Client: The target is an ACB domain-containing protein from the Fusarium incarnatum-equiseti species complex, possibly just one domain of it: MADQARIQDSKEKFQVAFDQIVSQEQAAKAVYEQEESMGLTDGVAFDAWAAQNQYPPYMHAKHQYQGARAAYEMALQHGDPEGYQAWTEKVKKEAWDNMGPNGPNFNVLVGPN

The starting binder is a 93-residue minibinder: DRKEFKELVKKADSLTLEELDDVEELFVEVKKELFSKYKKENKKLEKQKGISSKKLKKKLDKNKEKYKKEFEKLNKEFVKLSKVIDKKYDKFQ

This is the structural model for those sequences.
Amino acid sequence: MADQARIQDSKEKFQVAFDQIVSQEQAAKAVYEQEESMGLTDGVAFDAWAAQNQYPPYMHAKHQYQGARAAYEMALQHGDPEGYQAWTEKVKKEAWDNMGPNGPNFNVLVGPN
Amino acid sequence: DRKEFKELVKKADSLTLEELDDVEELFVEVKKELFSKYKKENKKLEKQKGISSKKLKKKLDKNKEKYKKEFEKLNKEFVKLSKVIDKKYDKFQ
Repeated sequence: MADQARIQDSKEKFQVAFDQIVSQEQAAKAVYEQEESMGLTDGVAFDAWAAQNQYPPYMHAKHQYQGARAAYEMALQHGDPEGYQAWTEKVKKEAWDNMGPNGPNFNVLVGPN
Repeated sequence: DRKEFKELVKKADSLTLEELDDVEELFVEVKKELFSKYKKENKKLEKQKGISSKKLKKKLDKNKEKYKKEFEKLNKEFVKLSKVIDKKYDKFQ
């Protein structure tokens, strides 16, 4: 009972955080492309640019996503080990589906559903 | 607008963390406004009649440097804000 409630609560919070970072990443990348067109980025990659105080709402959303995902993963691992295994397989699949020149992209955003 | 952002940065110490989140959103809005002004001025320069392509490029480059400096000023103001936010965050540990 407590395990199921913790999993559901963490899943709902993770979904909110996931929706936020997806929205903020799209908005931040649009601004990054604008600044890139002016030569303001000096060849700095998007994530490094954002981390240099260039788009704070994205950095907040990223931090919240990472924390909410970790809390959901812990709730699964503790209260639903089979669900945790399914989750890890989903993460691996998303990383391989978004493979880059250097292999699977484990930085791809993955949501609870 | 940029004036509102500057005033809020000046009184950042008196703002709540929720209000400071709003100022961070305003920073992004001000960035977008500045870029929009830059593009509008470029369009005005491109509409000049009888201008050589060499002379136009020089004017566009000058405008680009003008706005790069404006972005640098805006970022410096945000650095002031970010220091206040970091200080408040440390206080709640």

Where does it sit?

Consultant: Its helices 2 and 3 cover the target's helical residues V31, Q34, E35, M38, P56, P57 and H60, along with loop residues L40 and N53 to Y55. All structures and binding outcomes here are computed estimates, not measurements.

Client: What does K31->V do? This binder lysine in helix 2 forms a salt bridge with target E35 and hydrogen bonds to Q54, including its backbone.

Consultant: It is predicted to be very damaging, and the design cannot be placed reliably. Valine is short and uncharged, so it presumably loses that whole polar network.

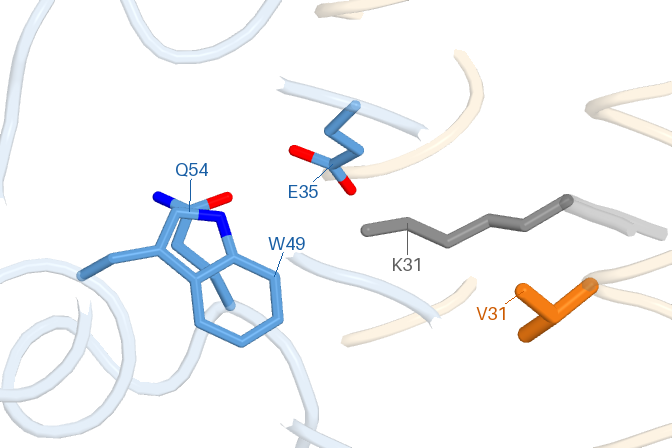
K31->V near target E35, W49 and Q54, with the old side chain gray, the new one orange and target residues blue. In every panel, a dashed line is a polar contact in that particular model; the text goes by what most predictions agree on, which may be fewer bonds.

Client: And E25->Y, where the helix 2 glutamate grazes target P57?

Consultant: That is predicted to be tolerated, without improving on the reference, our best design so far. The tyrosine rests against P57, but binder E24 loses its hydrogen bond to target H60. The two effects may cancel.

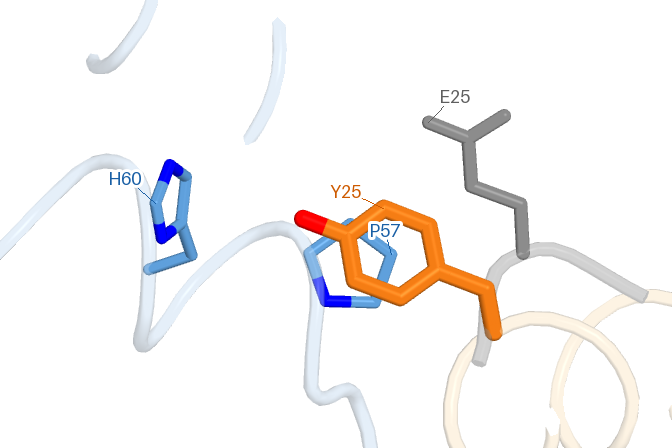
E25->Y with target P57 and H60.

Client: What about K32->Q? That helix 2 lysine lies against target V31.

Consultant: The design is expected to be a much weaker binder, with no dependable pose. Lysine's long hydrocarbon stem or its charge may matter, though so modest a contact hardly explains the drop.

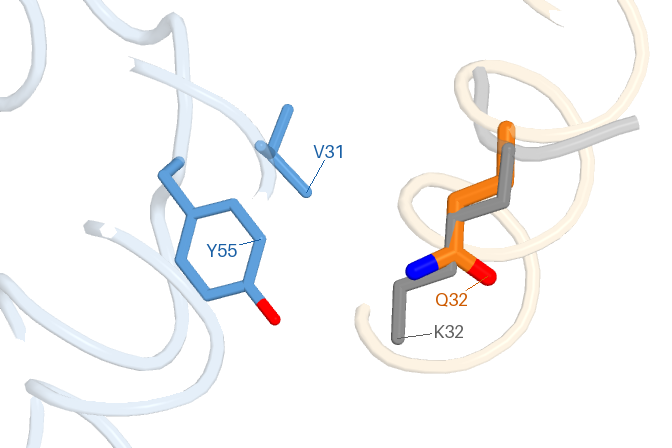
K32->Q with target V31 and Y55.

Client: F27->D replaces a helix 2 ring that covers target P56.

Consultant: It is predicted to be severely damaging, leaving the binder's placement uncertain. Aromatic rings stack well on proline, whereas aspartate would probably put a poorly solvated charge there.

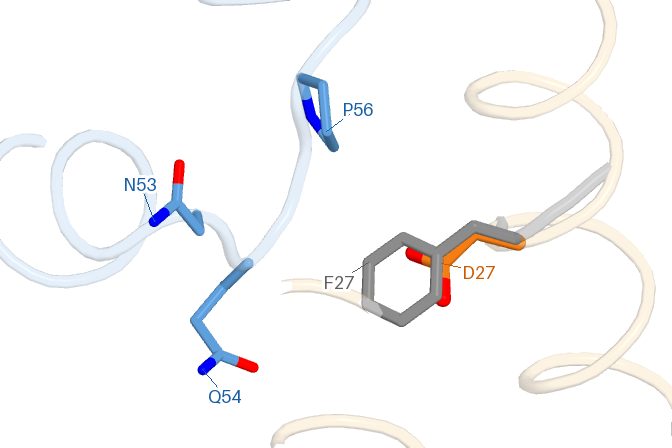
F27->D, laid onto the earlier design's pose, with target N53, Q54 and P56.

Client: How does D21->S fare? This helix 2 aspartate only brushes target H60.

Consultant: A much weaker binder is expected. Serine makes no lasting contact, and binder F27 comes off target P56. The harm may be indirect, through that lost packing.

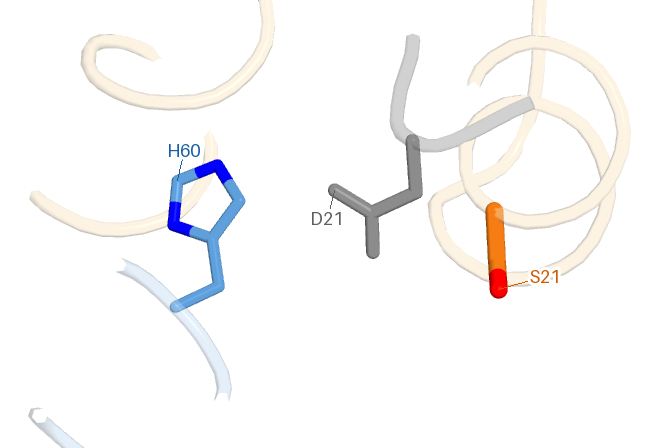
D21->S with target H60.

Client: And E24->I, in the same helix? The glutamate leans on target P56 and H60 and hydrogen bonds to the histidine.

Consultant: That is predicted to be highly damaging, and no trustworthy pose emerges. The H60 bond alone is an unlikely explanation, since E25->Y also loses it. A branched, nonpolar side chain may simply fit this partly polar spot badly.

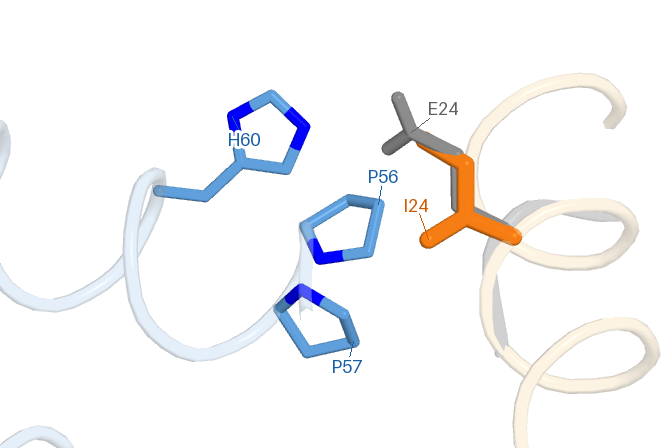
E24->I, laid onto the earlier design's pose, with target P56, P57 and H60.

Client: What of N75->K, in helix 3, where asparagine just reaches target Q54?

Consultant: It is predicted to be advantageous and becomes the reference. The lysine forms a salt bridge with target E35 and a hydrogen bond to the L40 backbone. Binder E24 switches its hydrogen bond from H60 to N53, while V28 and K32 ease off target P57 and V31. The likely gain is a long, charged donor reaching partners that asparagine cannot.

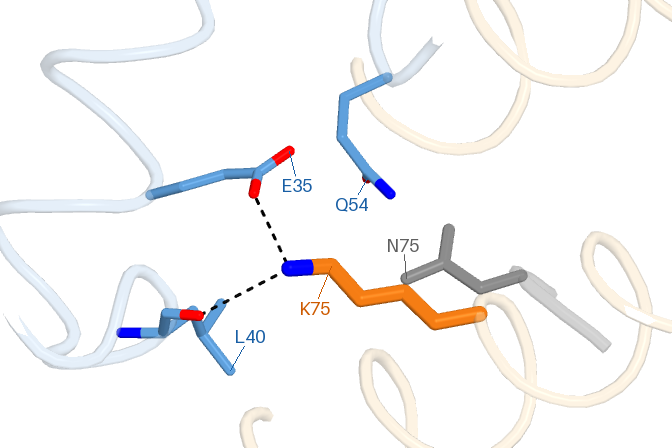
N75->K with target E35, L40 and Q54.

Client: Take E7->K + K73->E + K75->N. Of these, only K75 engages the target, through E35 and L40.

Consultant: This design is expected to be a weaker binder. N75 merely skims Q54, and the other new residues stay clear of the target. Binder K64 and K68 also lose contacts with the S37 backbone and M38. Undoing K75 is the natural suspect, though the edits are not separated.

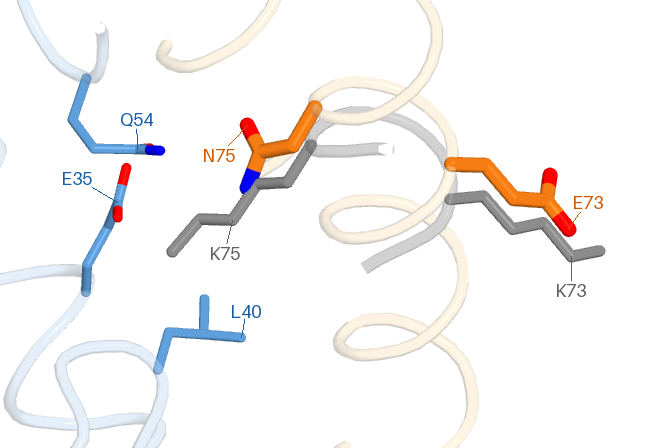
K75->N + K73->E with target E35, L40 and Q54.

Client: And T16->S + K32->Q + K75->N? Loop residue T16 has no target partner, K32 now lightly touches target V31 and Y55, and K75 holds E35 and L40.

Consultant: Together they are predicted to be very damaging. Neither S16 nor Q32 keeps a contact, and N75 only grazes Q54. Both lysine replacements probably contribute, given the earlier single edits at those positions.

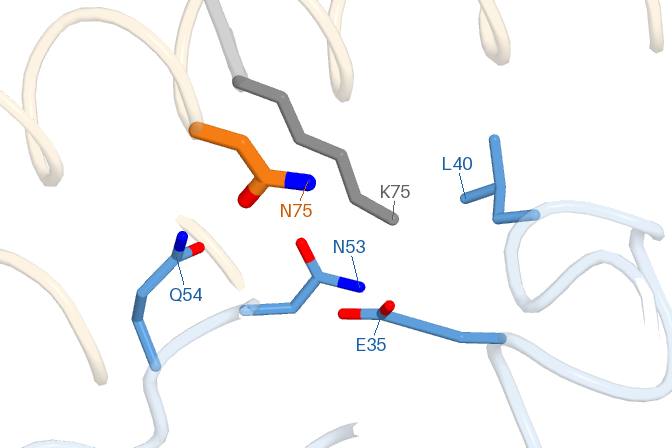
K75->N with target E35, L40, N53 and Q54.

Client: What happens with V28->M? The helix 2 valine nestles against target Y55.

Consultant: Expect a much weaker binder, for which no convincing pose is found. Methionine is also hydrophobic but longer, so the space may suit only a compact side chain.

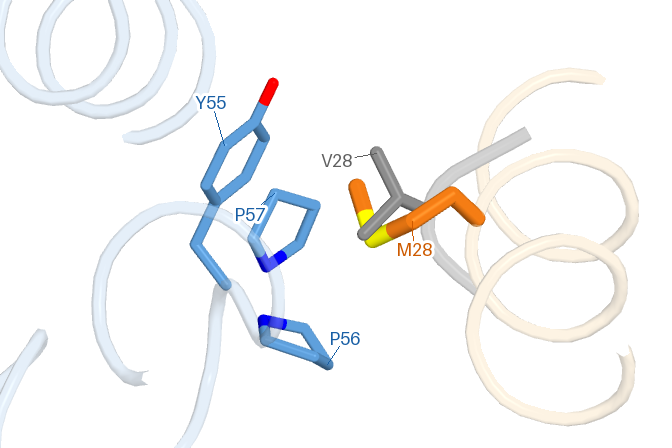
V28->M with target Y55, P56 and P57.

Client: Consider L15->F + Q48->E + F71->L. The first two are loop positions without target contacts, while F71 in helix 3 covers target M38 and L40.

Consultant: The set is predicted to be tolerated, and the reference stays. The pose shifts, leaving L71 just within reach of Q54 and the loop residues still unengaged. Binder E24 trades N53 for contacts with P57 and H60, which may offset the lost ring.

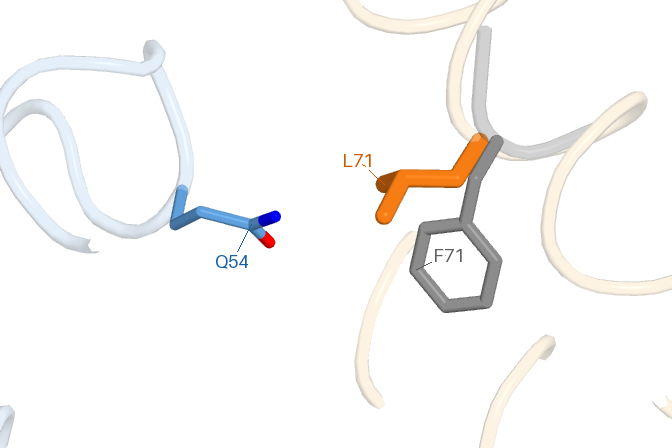
F71->L with target Q54, the old binder laid onto the new pose.

Client: How about K31->L, at the lysine bonded to target E35 and Q54?

Consultant: Like valine, leucine is predicted to be severely damaging and gives no reliable pose. Extra hydrophobic length does not help, which suggests the charged tip is what counts.

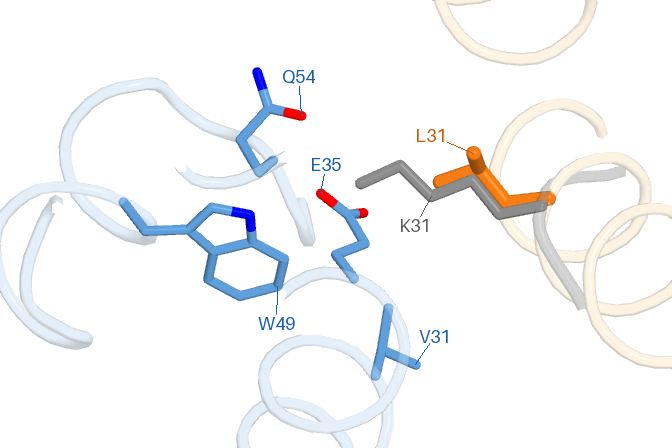
K31->L, laid onto the earlier design's pose, with target V31, E35, W49 and Q54.

Client: And D21->K + F78->Y + S82->E? In the reference, D21 and S82 have no steady partner, and F78 in helix 3 lies on target N53 and P56.

Consultant: This is expected to be a stronger binder, and it takes over as the reference. Y78 keeps the ring's packing, E82 hydrogen bonds to N53, and K21 brushes H60. Binder E24 returns to H60, and V28 and K32 regain P57 and V31. K75 gives up its salt bridge and now bonds to the target's Q52 backbone. The new N53 bond plausibly helps, but no edit can be credited alone.

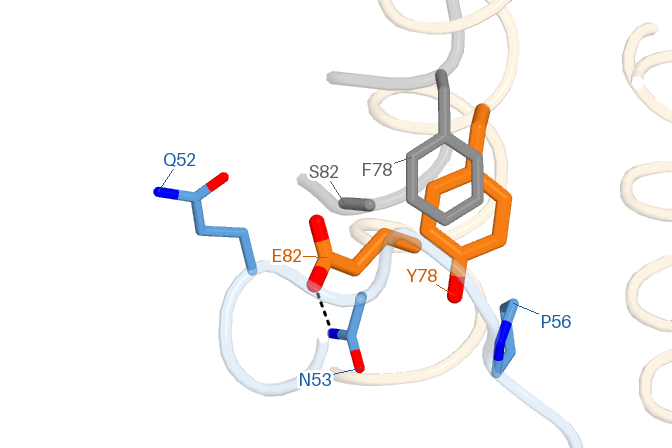
F78->Y + S82->E with target Q52, N53 and P56.

Client: What about E25->P + Y38->W + E82->T? E25 grazes target P57, Y38 in helix 2 rests on M38, and E82 bonds to N53.

Consultant: A much weaker binder is expected. W38 still meets M38, but P25 has no contact, T82 scarcely reaches N53, and binder K75 loses Q52. Proline may disrupt helix 2 and threonine may be too short, though their shares are unknown.

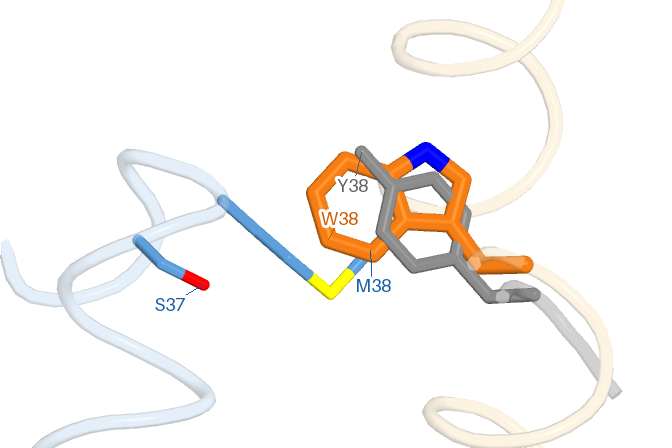
Y38->W with target S37 and M38.

Client: Then L8->A + E25->N + F27->Y? L8 in helix 1 is off the interface, E25 skims target P57, and F27 now sits against Q54 and P56.

Consultant: The combination is predicted to be damaging. A8 and N25 change no target contacts, but Y27 keeps only P56, and binder K75 also slips off Q54. The added hydroxyl may disturb packing there, or the small alanine may loosen the binder's fold.

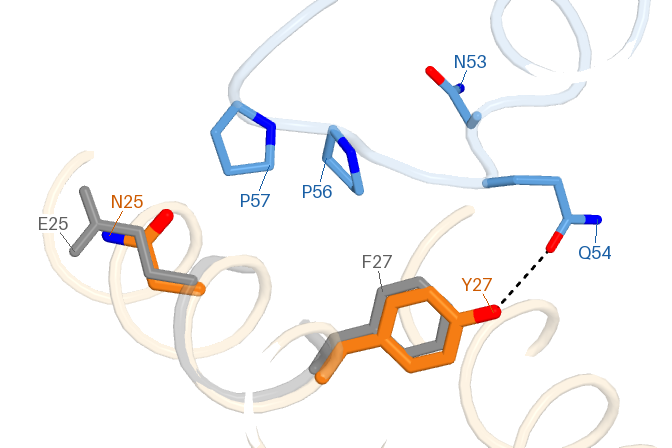
F27->Y + E25->N with target N53, Q54, P56 and P57.

Client: And E72->K, a helix 3 position with no regular target contact?

Consultant: It is predicted to be tolerated, so the reference is unchanged. The lysine finds no partner either, which probably explains why reversing the charge matters little.

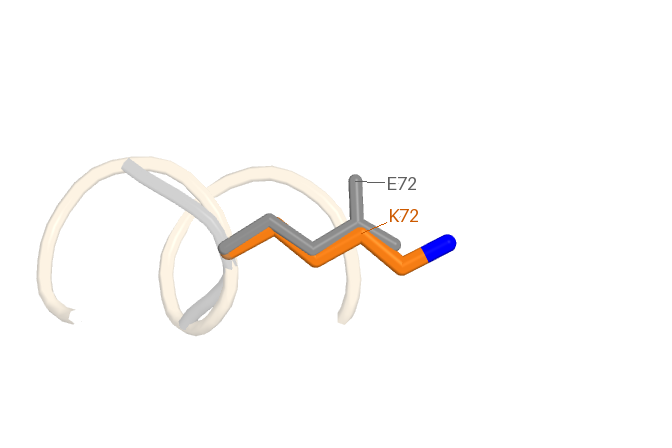
E72->K, with no target residue close enough to be drawn.

Client: Which design is best overall?

Consultant: The one carrying D21->K + N75->K + F78->Y + S82->E. It has a confidently modelled interface and is expected to be a much stronger binder than the start: DRKEFKELVKKADSLTLEELKDVEELFVEVKKELFSKYKKENKKLEKQKGISSKKLKKKLDKNKEKYKKEFEKLKKEYVKLEKVIDKKYDKFQ

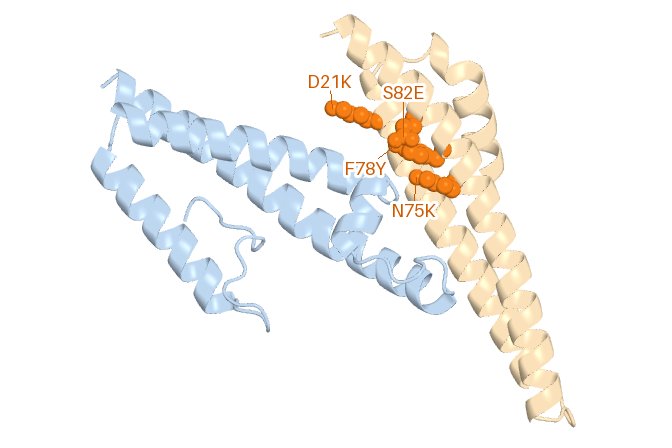
The final complex, target pale blue and binder pale orange, with side chains that differ from the start as orange spheres.

Client: So what does this target want from a binder?

Consultant: On helix 2, the predictions favor K31 for target E35 and Q54, phenylalanine at 27 over P56, compact V28 against Y55 and P57, polar E24 beside H60, and K32 by V31. On helix 3, they favor a long donor, K75, and, as a set with K21, Y78 and E82 around target N53. Binder F35, Y38, K64, K68 and F71 cover the target's M38 and L40 patch, though this side is less explored and F71 appears replaceable.

They disfavor nonpolar replacements at binder positions 24 and 31, aspartate at 27, a longer side chain at 28, glutamine at 32, serine at 21 and probably proline within helix 2.